# Reading a Small Helical Binder Against a Staphylococcal Integrase Recombinase

The surface in question is a patch of helices and loops with two faces to its chemistry: greasy and aromatic side chains in the middle, and positively charged ones around them. It belongs to an integrase recombinase from Staphylococcus, one of a family of enzymes that cut and rejoin DNA; the sequence used may be only one domain of it. The binder is a 72-residue helical miniprotein. Structures and outcomes alike are computed, not measured: a model predicts each complex and how well it should bind.

Target sequence: MEEIQTAYLYMLKVERQFSEHTLKSYHDDLEQFNAFLSQEYLNLATFEYKDARNYLSFLYSKGLKRTTVSRKISTLRSFYEYWMTQDDQVTNPFVQLVHPKKEQYLPHFFL

Starting binder: DELARLGLRPSDLGPIGIKQYLMYELSKYLDDEDLVDDIALDIMADTYREHPGASPEELFAVMMERVAAAVQ

Structure prediction before any mutation:
Amino acid sequence: MEEIQTAYLYMLKVERQFSEHTLKSYHDDLEQFNAFLSQEYLNLATFEYKDARNYLSFLYSKGLKRTTVSRKISTLRSFYEYWMTQDDQVTNPFVQLVHPKKEQYLPHFFL
Amino acid sequence: DELARLGLRPSDLGPIGIKQYLMYELSKYLDDEDLVDDIALDIMADTYREHPGASPEELFAVMMERVAAAVQ
Repeated sequence: MEEIQTAYLYMLKVERQFSEHTLKSYHDDLEQFNAFLSQEYLNLATFEYKDARNYLSFLYSKGLKRTTVSRKISTLRSFYEYWMTQDDQVTNPFVQLVHPKKEQYLPHFFL
Repeated sequence: DELARLGLRPSDLGPIGIKQYLMYELSKYLDDEDLVDDIALDIMADTYREHPGASPEELFAVMMERVAAAVQ
């Protein structure tokens, strides 16, 4: 785990007073992301939107529900937002990330 | 199929490779790259979840059926 990721989890614990169960969930989300970075020879600091779309395919290949994937992406978006407060050269590759949704979230198709 | 012509099997591809192949096939019929990307991810999300324990070859066959359905 990178030093900035450890600092993020510490901030969540101390400043936002997240429960140990929630912190464990965020920690696991970051470790899973680090596994993808390692597997794909990607760098945390240069990670970009196209890599985030590919991360979706990685998560879905594990059979995860769309809602679980959405939660994991939300953790990473929050992490990069924190990192931007610490380093003005960092951009958030997850800000505009839209994972696929079936039309089931819309009661009717628009013609 | 095109993978076989390249000497590749579905099991030789990772999730990114699978997505890129689905996008390649969809792009033969659809001109919108963002739409193609979204359809490929949607097919992957459903197929992996609906077929736990399926082999890479079985998953790929289902995905290709869904590609065909998406472009009709």

On the target, F36, E40, R53, N54, L56, S57, F58, Y60, S61 and R66 sit in helices, while G63, L64, K65 and P100 sit in loops. The binder meets them with two helices. From its helix 2, P15 lies against S57, F58 and S61, I16 reaches F36, E40 and N54, and K19 sits by R53, N54 and S57. From its helix 3, acidic D37 and D38 pair with R53, and D42 and D46 pair with R66. Between those charges, L41, M44, A45 and Y48 cover L56, S57, Y60, S61 and P100, and R49 rests on K65.

Each round below changes the working design, meaning the best version so far. A mutation is carried forward only if the result is predicted to bind better.

## 1. A45G

Binder residue A45, in helix 3, rests its small methyl group against the target's Y60. The mutation A45G removes that methyl.

The variant is expected to reduce affinity, so the working design keeps A45. The model cannot settle on a trustworthy placement for the variant, which means no new contacts can be read. A likely reason is that glycine has no side chain to offer the Y60 ring.

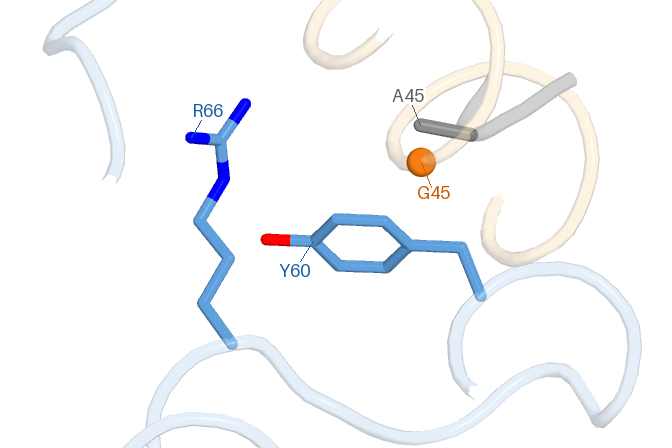
Close-up of A45G near target residues Y60 and R66, with the old side chain in gray, the new one in orange and the target in blue. Each close-up shows one of several predicted models, with close polar atoms joined by dashes; the description keeps to bonds found in a majority of the models.

## 2. L6M

Binder residue L6 is in helix 1, away from the interface, and has no steady contact with the target. L6M swaps one greasy side chain for another that is longer and more flexible.

By the model, this version is less likely to bind, and L6 stays. Again there is no reliable placement to inspect. Since L6 does not touch the target to begin with, the contacts do not explain the loss.

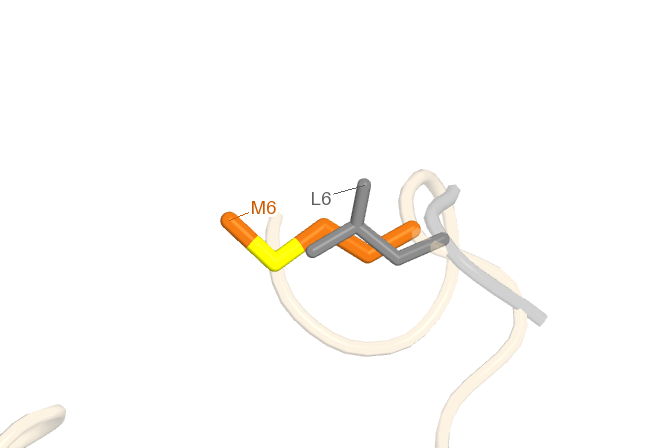
Close-up of L6M, with the variant laid onto the earlier design's pose and no target residue close enough to be drawn.

## 3. A45I

Back at binder position 45, against the target's Y60, A45I goes the other way from glycine: it adds bulk and greasiness.

This too is expected to reduce affinity, and A45 remains. The variant's placement is uncertain, so its contacts are unknown. Taken with the glycine result, the likely reading is one of size: the space facing Y60 seems to suit a small methyl better than either nothing or a bulky branched chain.

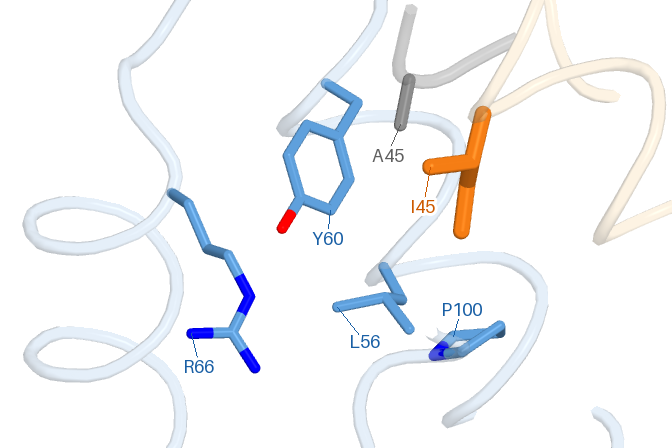
Close-up of A45I near target residues L56, Y60, R66 and P100.

## 4. D37V

Binder residue D37, near the start of helix 3, forms a salt bridge with the target's R53. D37V replaces the negative charge with a greasy side chain.

The model rates the variant less likely to bind, and D37 is kept. No dependable pose comes out of the prediction. The probable reason is simple charge chemistry: valine cannot pair with arginine, so R53 loses one of its two acidic partners.

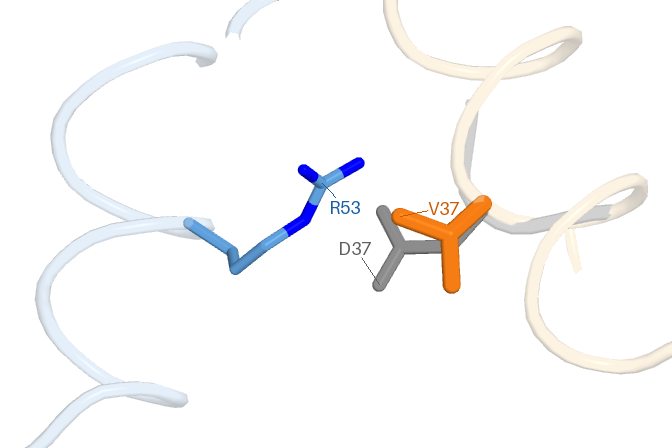
Close-up of D37V near target residue R53, with the variant laid onto the earlier design's pose.

## 5. L41I and D46E

Two mutations arrive together in binder helix 3. L41 packs against L56, S57 and P100 of the target, and L41I keeps its greasiness but changes its shape. D46 makes salt bridges with the target's R66 and K102, and D46E keeps its charge on a longer side chain.

Together they are expected to reduce affinity, and neither is carried forward. The model offers no firm placement. Both swaps preserve the type of chemistry, so shape and length may matter here as well as character, but the pair cannot show which mutation is responsible.

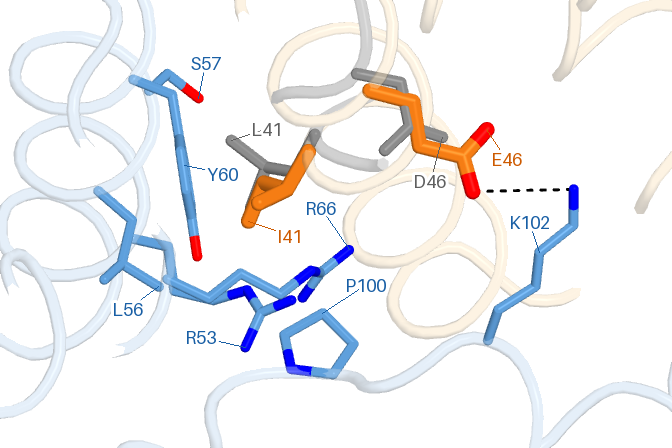
Close-up of L41I and D46E near target residues R53, L56, S57, Y60, R66, P100 and K102.

## 6. L26M

Binder residue L26 lies in helix 2 and makes no steady contact with the target. L26M is the same type of swap as the one tried at position 6, leucine to methionine, in a different helix.

This time the variant is expected to enhance affinity by a wide margin, and M26 joins the working design. The new side chain still does not touch the target. Elsewhere, D42 of the binder now packs on the target's K102, while L41 loses its contact with P100. Such a small trade does not account for so large a gain; an effect inside the binder is possible, but the contacts cannot confirm it.

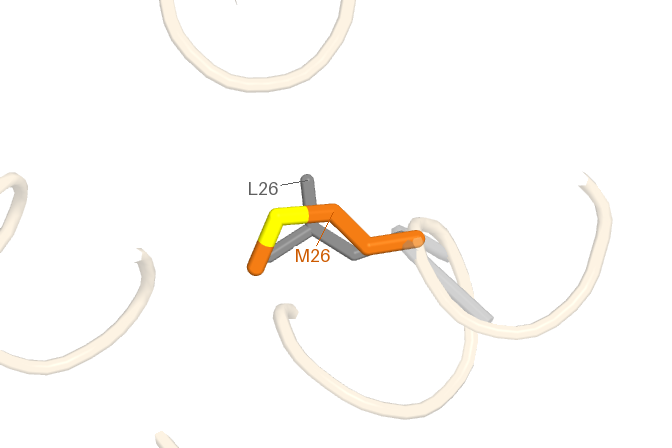
Close-up of L26M, with no target residue close enough to be drawn.

## 7. I18T

Binder residue I18, also in helix 2, has no steady target contact. I18T makes it smaller and more polar.

The model expects a large drop in affinity, so I18 stays. No confident placement is available, and because the isoleucine was not touching the target, the interface gives no explanation.

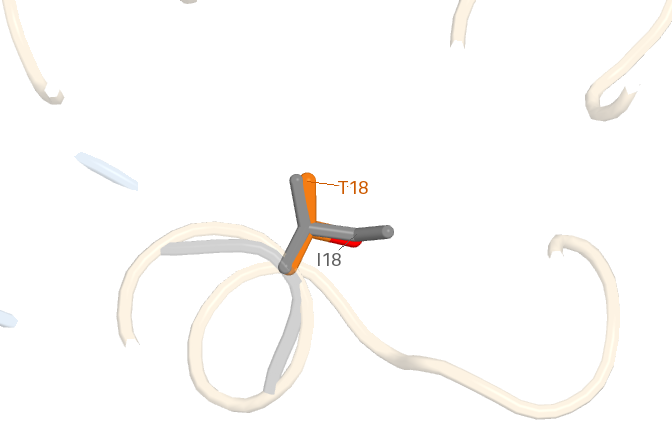
Close-up of I18T, with no target residue close enough to be drawn.

## 8. R49E

Binder residue R49, in helix 3, rests against the target's K65. Both are positively charged, so R49E, which reverses the binder's charge, looks reasonable on paper.

Yet the variant is far less likely to bind, by the model, and R49 is retained. The predicted pose is not reliable enough to show what E49 does. Charge alone would favor glutamate beside lysine, so this result remains unexplained.

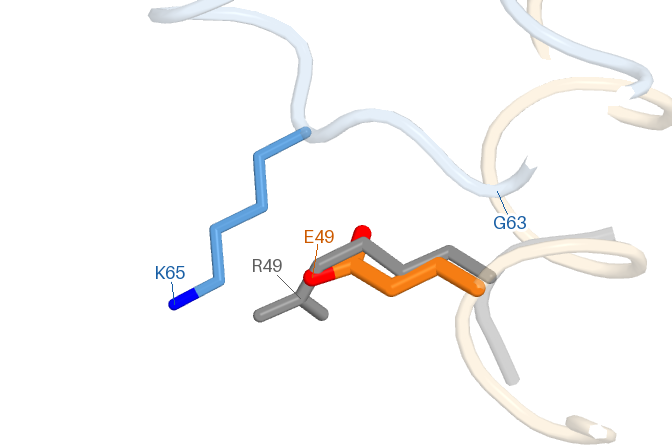
Close-up of R49E near target residues G63 and K65.

## 9. I18T and L35E

I18T returns, now accompanied by L35E. Binder residue L35 lies at the start of helix 3 and, like I18, makes no steady contact with the target. L35E trades a greasy side chain for a negatively charged one.

The pair is expected to enhance affinity greatly, and both mutations enter the working design, which now carries T18, M26 and E35. Neither new side chain touches the target. L41 regains P100, and D42 gives up K102. Because I18T alone fared badly in the same background, the gain depends on L35E being present; but L35E is not tested alone, so the two cannot be fully separated. The contacts do not explain the size of the change.

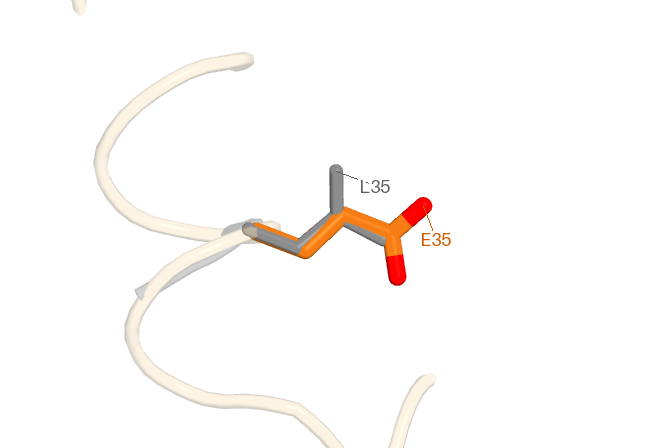
Close-up of L35E, with no target residue close enough to be drawn.

## 10. D31P

Binder residue D31 is in the loop between helices 2 and 3, clear of the target. D31P puts a rigid proline there.

Affinity is expected to fall sharply, and D31 is kept. P31 makes no steady target contact either, so nothing at the interface accounts for the result. Proline restricts the backbone, and a strained loop could disturb how the two binding helices sit, though this is only an inference.

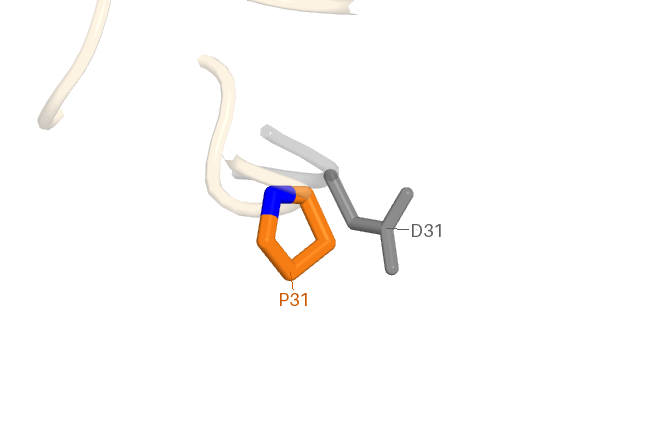
Close-up of D31P, with no target residue close enough to be drawn.

## 11. R49E

The charge reversal at binder position 49 is now tried on the newer working design, where R49 still packs on the target's K65 despite their like charges.

Here the model sees essentially no change in affinity, and R49 stays. E49 packs on K65 much as the arginine did, with no salt bridge in the prediction, which may be why removing the like charge brings no benefit. The same mutation looked very harmful before T18 and E35 were present, so its effect depends on the rest of the binder.

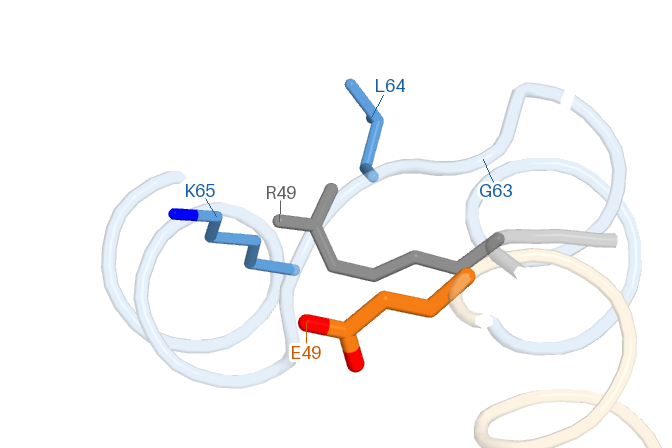
Close-up of R49E near target residues G63, L64 and K65.

## 12. L41Y and A45Y

Two large aromatic side chains are placed together on binder helix 3. L41 covers the target's L56, S57 and P100; A45 sits on Y60.

The double variant is far less likely to bind, by the model, and both original residues stay. The binder adopts a different pose. Y41 hydrogen-bonds to R66 and to the backbone of L64, and packs on K65, R66, L106, P107 and F110; Y45 packs on K65, F109 and F110. That is a long list of contacts for a poor prediction, a reminder that more contacts do not guarantee better binding. Probably the added bulk does not fit the original site, though the pair does not show which tyrosine matters more.

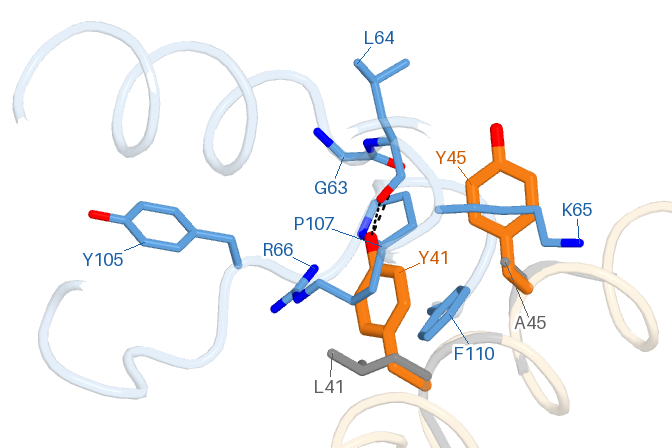
Close-up of L41Y and A45Y near target residues G63, L64, K65, R66, Y105, P107 and F110, with the old binder laid onto the new pose.

## 13. K19T and M44L

Binder residue K19, in helix 2, packs on the target's S57 with its positive charge close to that of R53. M44, in helix 3, also packs on S57. K19T removes a charge and shortens the side chain; M44L keeps a greasy one of different shape.

Together they are expected to reduce affinity strongly, and neither is adopted. T19 gains a hydrogen bond to S57, and L44 still packs there, but P15 loses S57 and L41 loses P100. One new polar contact may not repay that lost packing. Which mutation does the harm is unresolved.

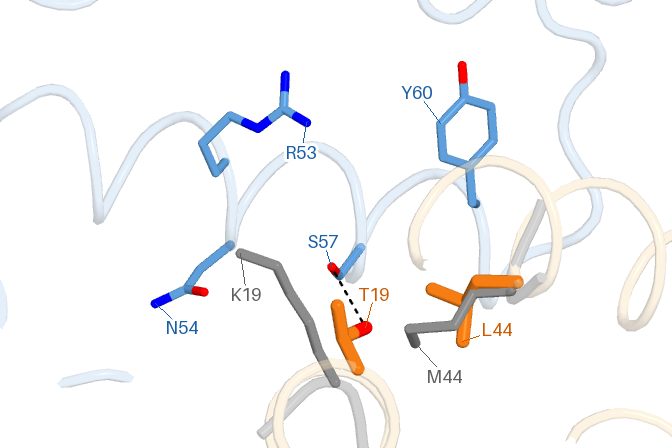
Close-up of K19T and M44L near target residues R53, N54, S57 and Y60.

## 14. P15D

Binder residue P15, at the start of helix 2, nestles against the target's S57, F58 and S61. P15D puts a negative charge in its place.

The model predicts a large loss of affinity, and P15 remains. The variant has no trustworthy pose. A charged side chain is a poor match for the greasy ring of F58, which is the likeliest reason.

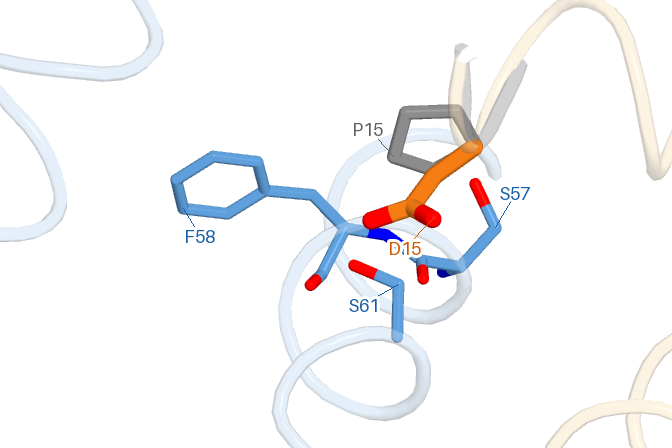
Close-up of P15D near target residues S57, F58 and S61, with the variant laid onto the earlier design's pose.

## 15. M44R

Binder residue M44, in the middle of helix 3, packs on the target's S57. M44R replaces this uncharged side chain with a long, positively charged one.

By the model, the variant is much less likely to bind, and M44 is kept. Its placement is too uncertain to yield contacts. Arginine's charge probably suits this packed spot badly, as no acidic partner is seen there.

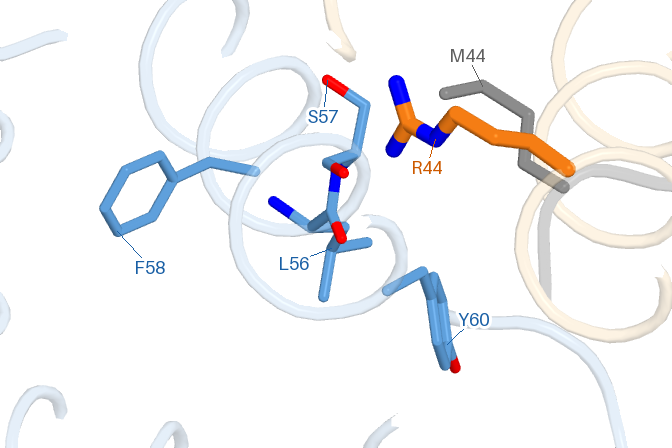
Close-up of M44R near target residues L56, S57, F58 and Y60, with the variant laid onto the earlier design's pose.

## 16. K19I

Binder position 19 is tested alone. K19 packs on the target's S57 and lies near the like-charged R53; K19I swaps the charge for a greasy, branched side chain.

A steep fall in affinity is expected, and K19 stays. I19 packs on both R53 and S57, but the whole pose shifts. P15 trades its packing on S57 for a hydrogen bond from its backbone, M23 packs on R53, and D37 hydrogen-bonds to the target's Y49. Meanwhile D38 loses its salt bridge with R53, and L41 no longer packs on S57. Losing that charge pair is a plausible cause.

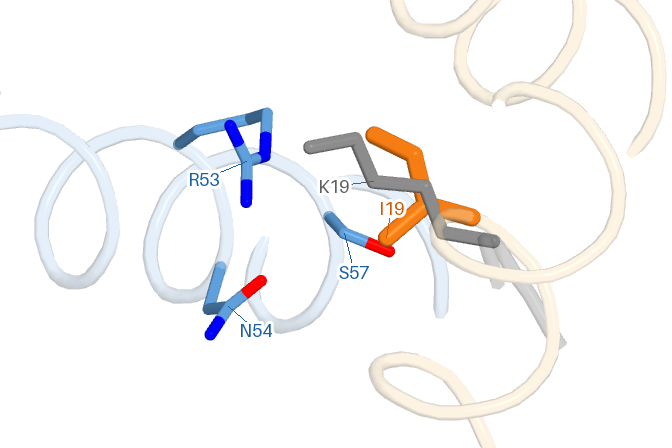
Close-up of K19I near target residues R53, N54 and S57.

## The final design

The best design is the one reached with L26M, then I18T and L35E together. It is predicted to bind far better than the start, with a confident interface.

Final binder: DELARLGLRPSDLGPIGTKQYLMYEMSKYLDDEDEVDDIALDIMADTYREHPGASPEELFAVMMERVAAAVQ

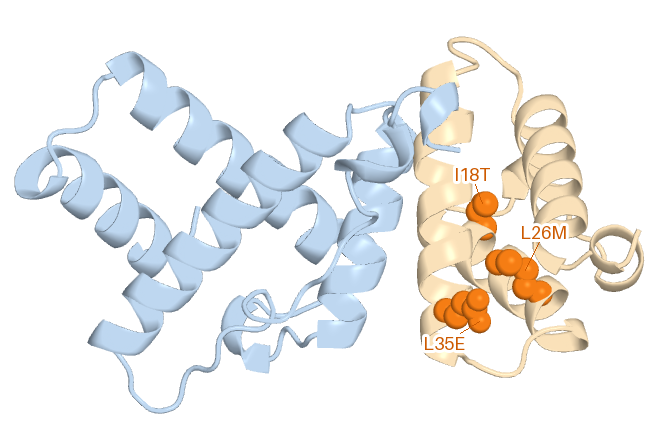
The whole final complex, with the target in pale blue, the binder in pale orange and the side chains that differ from the start as orange spheres.

## What this target wants from a binder

The predictions favor acidic side chains opposite the target's arginines. D37 and D38 face R53, and D42 and D46 face R66; removing the charge at 37 is predicted to hurt, and even lengthening the side chain at 46 came with a loss, though L41I was changed alongside it.

Between those charges, the target favors compact, uncharged packing. Position 45 seems to want alanine against Y60, since glycine and isoleucine both do worse, as does tyrosine in a pair. Position 41 looks best as leucine over L56, S57 and P100, though its alternatives were tried only in pairs. P15 should stay uncharged beside F58, and M44 should not become arginine. I16 and Y48 also contact the target, but no round tests them.

Two positively charged residues call for care. K19 looks awkward beside R53, yet isoleucine is predicted to be much worse, and threonine fares badly in a pair. R49 can become glutamate at no predicted cost in the final background, but not in an earlier one.

Finally, all three mutations in the final design lie off the interface. The predictions favor keeping the contacting residues and looking for gains in the rest of the binder, while avoiding a rigid proline at position 31 and retesting mutations when the background changes.